# Notebook: A Minibinder Against a LysM Domain/BON Superfamily Protein

The target is a LysM domain/BON superfamily protein from Bacteroidota.

Target sequence: MSVQNKYADLVAEAHRLEVADLQVREKDNVLYIDGTTKSTSDKDKLWETYSKIDPDFRSADVVLNLAVAEGASTEYTVASGDSLSKIGKAHGVSWQAIYEANKDIIKNPDLIQAGWKLKIPAK

Starting binder sequence: SPLERALRSILRMVESGEKTLEEIEEMLERLVREQPMSPEMEARTRRFIRLFKQMFGTPRLARMAAKAFLRGMIRDVRQ

The structures and outcomes described here are all computed by a prediction model, not measured, and may not reflect real binding.

## Helix 3 beside target F57 and R58

The first variant makes two swaps in binder helix 3, R44L and F48M, and one in helix 4, R60K. It brings a large predicted loss, so the starting design remains the running best. R44 lies against target R58 despite their like charges, and L44 keeps that packing without the charge. F48 packs on target F57, while M48 hardly reaches it. The binder also shifts, and L51 loses target Y50, F57 and A60. R60 has no steady target contact before or after. A likely reason for the loss is that methionine replaces an aromatic ring facing another ring, though the three swaps are not separated.

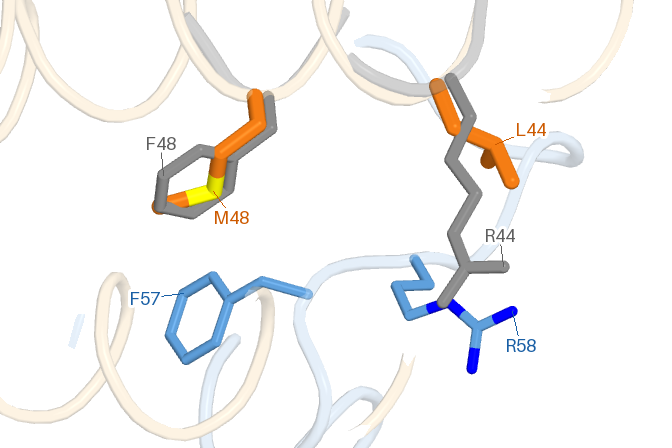
Close-up of R44L and F48M with target F57 and R58, the old side chains gray, the new ones orange and the target's residues blue, with the old binder laid onto the new pose. Here and below, any dashes link polar atoms that lie close in one sampled model; a bond that most other predictions lack is treated as absent in the text.

## Helices 3 and 4 around target W47

The next variant combines Q54M in helix 3 with L61I and A65K in helix 4. Again there is a large predicted loss, and the running best is unchanged. In that design, Q54 packs on target W47, L61 packs on target W47 and E48, and A65 packs on target F57. The model cannot place the variant reliably, so its new contacts can't be read. One plausible problem is K65, which brings a long, charged side chain to a spot where a small alanine meets an aromatic ring.

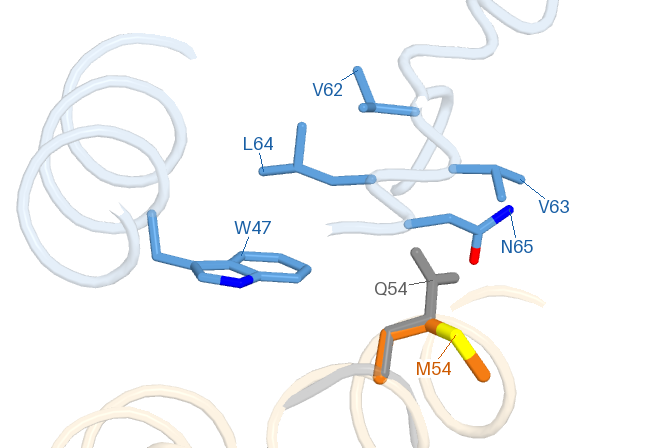
Close-up of Q54M with target W47, V62, V63, L64 and N65, the variant laid onto the earlier design's pose.

R44K and L51W in helix 3 come with L61V in helix 4. This variant also takes a large predicted loss and is not carried forward. K44 keeps the like charge near target R58 but loses the packing. W51 still packs on target W47 and Y50 and adds V62, but it gives up F57 and A60. V61 keeps E48 and loses W47. As the binder shifts, R75 also loses its salt bridge with target D56. The bulk of tryptophan may be hard to fit where leucine sat, but the bundle leaves this open.

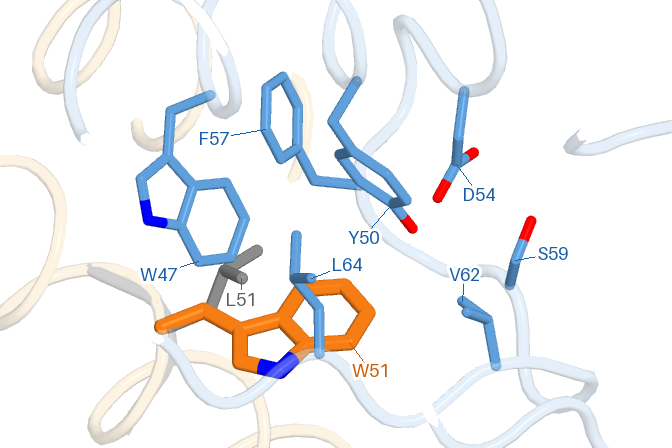
Close-up of L51W with target W47, Y50, D54, F57, S59, V62 and L64, the old binder laid onto the new pose.

## The loop and the start of helix 4

Here the swaps are R44Y in helix 3, G57D in the loop before helix 4, and L61P at the start of helix 4. The result is a predicted gain, and this variant becomes the running best. Y44 still packs on target R58, now without a like charge beside it. G57 hardly met target K43, whereas D57 packs on it and forms a salt bridge. P61 trades target E48 for D44 and keeps W47. With the shift, M64 gains target S51, while L51 loses A60 and Q54 loses W47. Opposite charges at D57 and K43 offer a simple partial explanation, but no single swap can claim the gain.

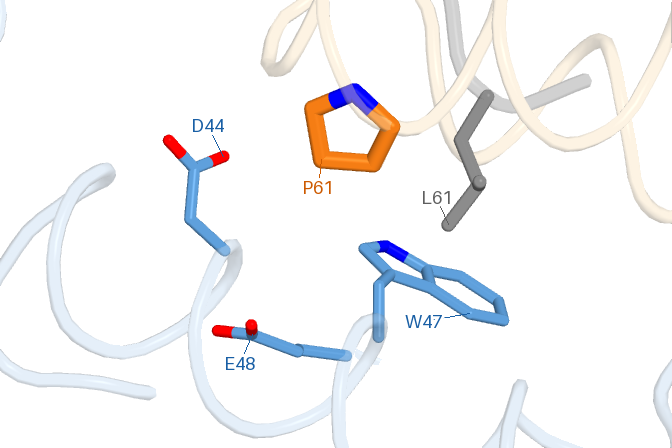
Close-up of L61P with target D44, W47 and E48.

From that design, the next variant tries L21R in helix 2 with P61L and A68M in helix 4. It suffers a large predicted loss, leaving the running best in place. L21 has no steady target contact, P61 packs on target D44 and W47, and A68 packs on target F57. No trustworthy placement emerges for the variant, so the contacts cannot explain the result. The larger M68 may crowd the space beside F57, but P61L and L21R are equally open suspects.

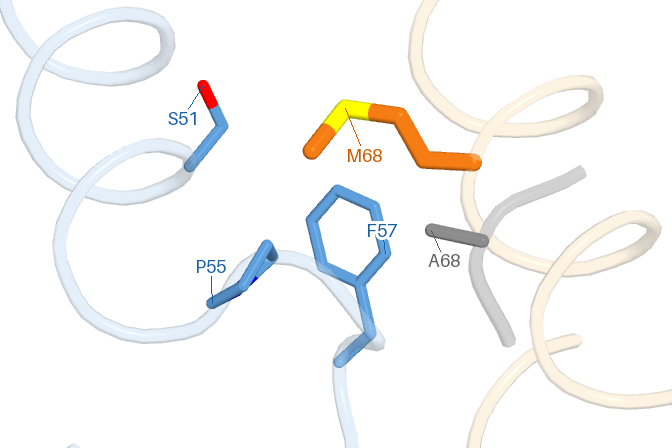
Close-up of A68M with target S51, P55 and F57.

## Charged and polar contacts along helices 3 and 4

R47Q in helix 3 is joined by M64K and D76N in helix 4. The outcome is a large predicted loss, and the running best stands. Q47 still packs on target A60, as R47 did. K64 loses the packing that M64 made on target S51 and F57. D76 forms a salt bridge with target R58, and N76 barely reaches that residue. Asparagine has no negative charge to pair with arginine, which may account for part of the loss.

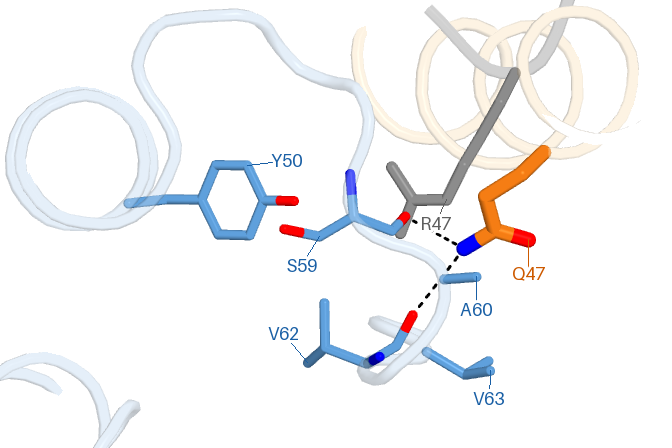
Close-up of R47Q with target Y50, S59, A60, V62 and V63.

## The loop at target K43 and D44, and helix 4 at target D56 and R58

This variant carries K53R in helix 3, T58S in the loop and G72S in helix 4. The model predicts about the same strength, so the running best is kept. Position 53 has no steady target contact with either residue. T58 packs on target K43 and D44, while S58 hydrogen-bonds to D44 instead. G72 only grazes target D56 and R58, but S72 packs on D56 and hydrogen-bonds to R58. Y44 gains a hydrogen bond to the backbone of D56, and F69 loses its packing on R58. The exchanged contacts may roughly balance.

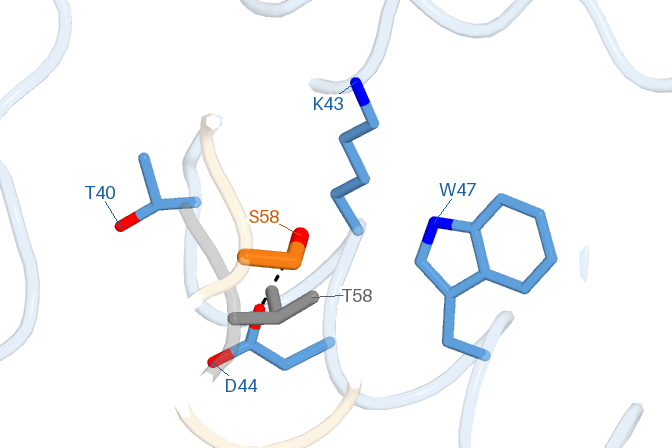
Close-up of T58S with target T40, K43, D44 and W47.

M13A in helix 1, P36N in a loop and T58S in the loop before helix 4 make up the next variant. There is no predicted change worth carrying forward. Positions 13 and 36 have no steady target contact before or after. S58 again replaces packing on target K43 and D44 with a hydrogen bond to D44. Q54 gains packing on target W47 and V63, yet the ranking hardly moves. The contacts don't show why these additions bring no advantage.

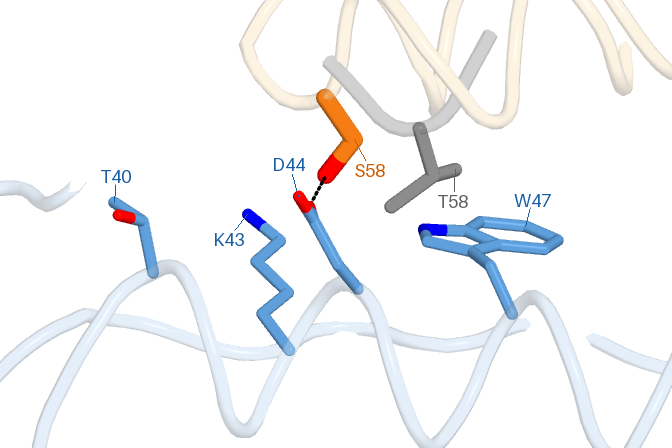
Close-up of T58S with target T40, K43, D44 and W47, from the variant that also carries M13A and P36N.

K53R in helix 3 now appears with G72S and M73L in helix 4. This time there is a predicted gain, and the variant becomes the new running best. S72 packs on target D56 and hydrogen-bonds to R58, where G72 barely met either. M73 grazed R58, and L73 has no steady contact. Y44 and R47 gain side-chain hydrogen bonds to the target backbone, at D56 and R58 respectively. F69 loses R58, and R75 no longer has a like charge close to it. Serine's polar side chain suits this charged patch, but K53R and G72S gave no gain alongside T58S, so the credit remains unsettled.

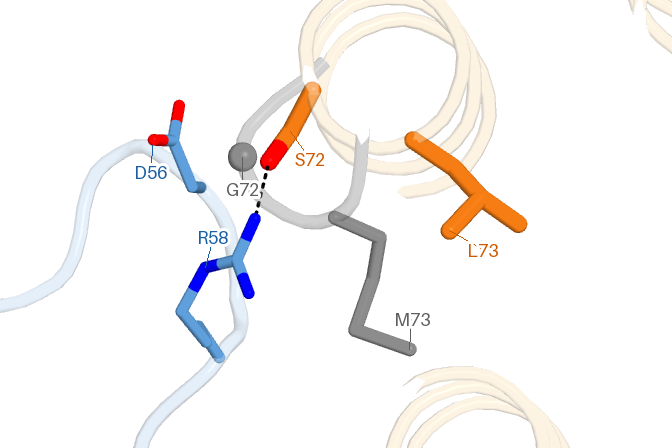
Close-up of G72S and M73L with target D56 and R58.

## Position 44 and the neighboring loop

The swaps are Y44R in helix 3, T58S in the loop and R78S near the end of helix 4. Together they give a predicted loss, and the running best holds. Y44 packs on target R58 and hydrogen-bonds to the backbone of D56. R44 loses both contacts and puts a like charge close to R58. S58 hydrogen-bonds to target D44 in place of T58's packing, and position 78 has no steady contact either way. Since T58S made little difference in two earlier variants, the returning like charge is the likelier reason.

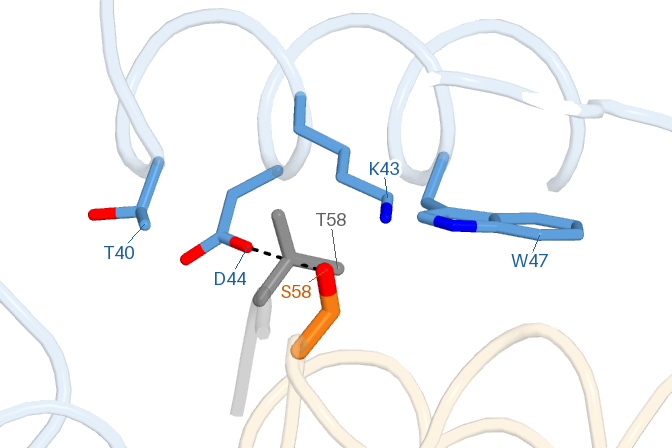
Close-up of T58S with target T40, K43, D44 and W47, from the variant that also carries Y44R and R78S.

T58S returns with M64E and K67M in helix 4. The ranking comes out about the same, so nothing is carried forward. S58 makes its usual hydrogen bond to target D44. E64 loses the packing of M64 on target S51 and F57, and position 67 has no steady contact before or after. Elsewhere, Q54 gains target W47 and V63, and F69 gains F57. Y44 and R47 lose their hydrogen bonds to the target backbone. New packing may offset what is lost.

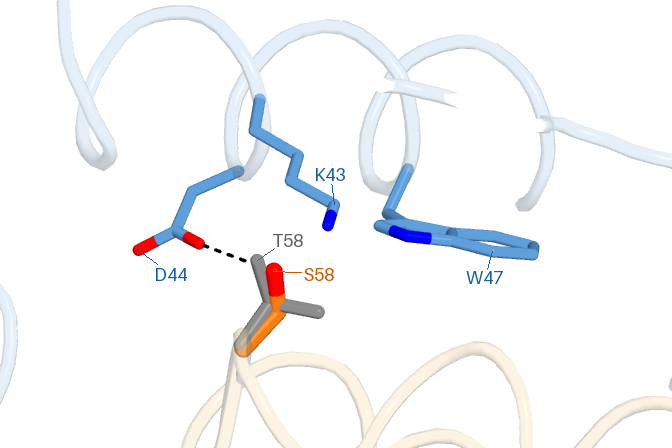
Close-up of T58S with target K43, D44 and W47, the old binder laid onto the new pose.

## The nonpolar contacts around target F57

K19M in a loop, L51D in helix 3 and A65D in helix 4 form the next variant. A large predicted loss follows, and the running best is retained. L51 packs on target W47, Y50 and F57, and A65 packs on F57. K19 has no steady target contact. The variant has no dependable placement, so its new contacts are unknown. Putting negative charges at two positions that meet aromatic rings is a probable cause.

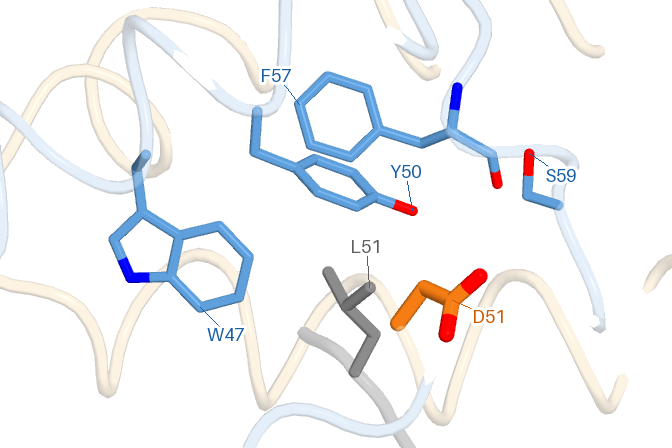
Close-up of L51D with target W47, Y50, F57 and S59, the variant laid onto the earlier design's pose.

E18R in a loop, Y44R in helix 3 and T58S in the loop before helix 4 are tried together. They produce a predicted loss, with no change to the running best. R44 still packs on target R58 here, but it loses Y44's hydrogen bond to the D56 backbone and restores the like charge. Position 18 has no steady target contact, and S58 again hydrogen-bonds to D44. L51 gains A60 and Q54 gains W47, but neither rescues the ranking. The like charge is again a reasonable explanation.

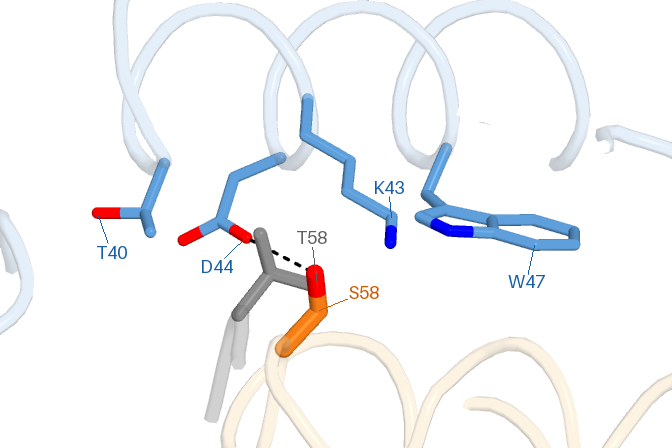
Close-up of T58S with target T40, K43, D44 and W47, from the variant that also carries E18R and Y44R.

The following variant pairs Q54V in helix 3 with A65V and D76Q in helix 4. It shows a large predicted loss and is set aside. Q54 makes two hydrogen bonds, one from its backbone to target K43 and one from its side chain to the backbone of L64. A65 packs on target F57, and D76 forms a salt bridge with R58. The model finds no reliable placement for the variant. Valine cannot replace glutamine's side-chain hydrogen bond, and neutral glutamine cannot replace aspartate's charge, so either swap could contribute.

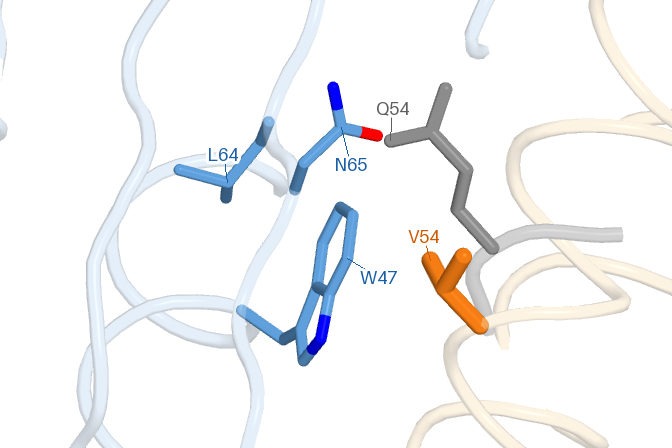
Close-up of Q54V with target W47, L64 and N65.

L51I in helix 3 is combined with M64I and A65G in helix 4. No real predicted change results, and the running best remains. I51 keeps target W47, Y50 and F57 and adds A60. I64 loses the steady contacts of M64, while G65 only brushes F57. A68 loses F57 too, but Q54 gains packing on W47 and V63. Isoleucine is nonpolar and close to leucine in size, which fits the preserved contacts at position 51.

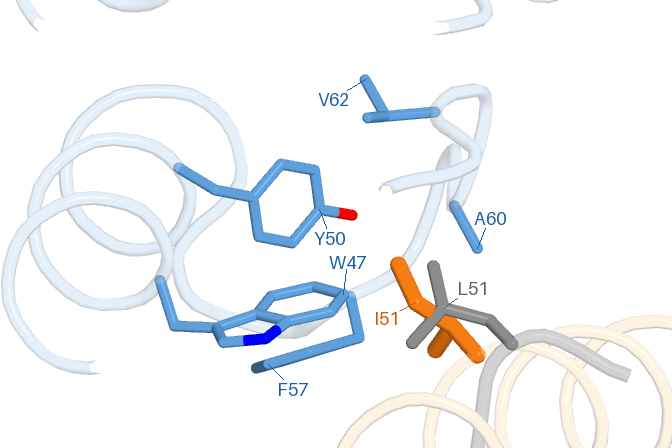
Close-up of L51I with target W47, Y50, F57, A60 and V62.

M64K, F69N and D76Y all fall in helix 4. They lead to a large predicted loss, so the running best is not replaced. M64 packs on target S51 and F57, F69 only skims D56, and D76 forms a salt bridge with R58. The variant's placement is too uncertain to show what replaces these contacts. Losing the negative charge opposite R58 is one plausible reason, but the swaps are not isolated.

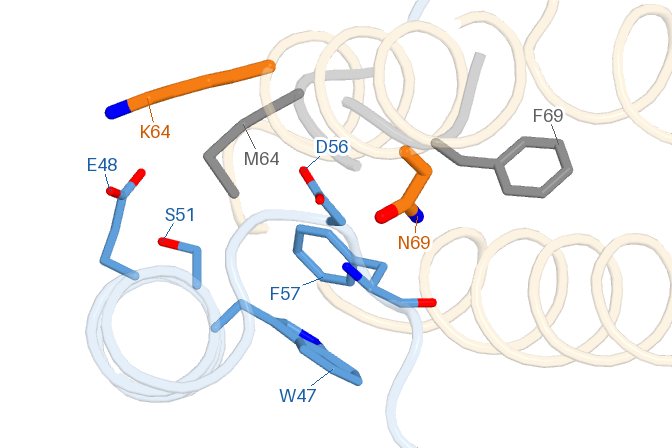
Close-up of M64K and F69N with target W47, E48, S51, D56 and F57, the variant laid onto the earlier design's pose.

## The whole interface and what it wants

The best design overall is the one with K53R, G72S and M73L added to R44Y, G57D and L61P. Against the starting design, it shows a large predicted gain.

Final binder sequence: SPLERALRSILRMVESGEKTLEEIEEMLERLVREQPMSPEMEAYTRRFIRLFRQMFDTPRPARMAAKAFLRSLIRDVRQ

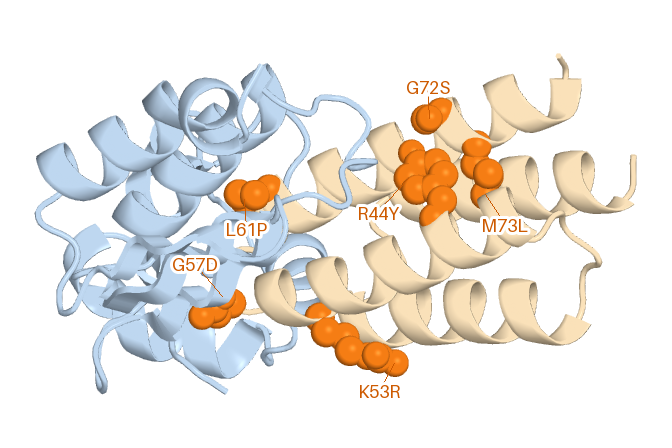
The whole final complex, with the target pale blue, the binder pale orange, and the side chains that differ from the start shown as orange spheres.

The predictions favor a nonpolar center. Binder L51 meets target W47, Y50 and F57, with F48, M55, M64, A65 and A68 around it. Position 51 seems to accept leucine or isoleucine, while the variants with tryptophan or aspartate rank far lower. Small residues look safest at 65, where glycine was tolerated but valine, lysine and aspartate came with large losses. Position 64 is more forgiving: isoleucine and glutamate appeared without a change in rank, but both variants with lysine fell sharply.

Around this center, the predictions favor polar and charged side chains matched to their neighbors. Y44 suits target R58 better than arginine does, a fairly consistent signal. D76 opposite R58 and R75 opposite D56 are worth keeping, as every variant that replaced D76 lost heavily, though always with other swaps. D57 pairs sensibly with target K43, and S72 reaches D56 and R58, but neither is proven alone. Q54 also deserves caution, since both nonpolar replacements came with large losses. At 58, threonine and serine look interchangeable. Proline at 61 is favored over leucine, isoleucine or valine, though never in isolation.

What to avoid, on these predictions, is extra positive charge near R58, charge against the aromatic center, and bulky side chains in its tight spots.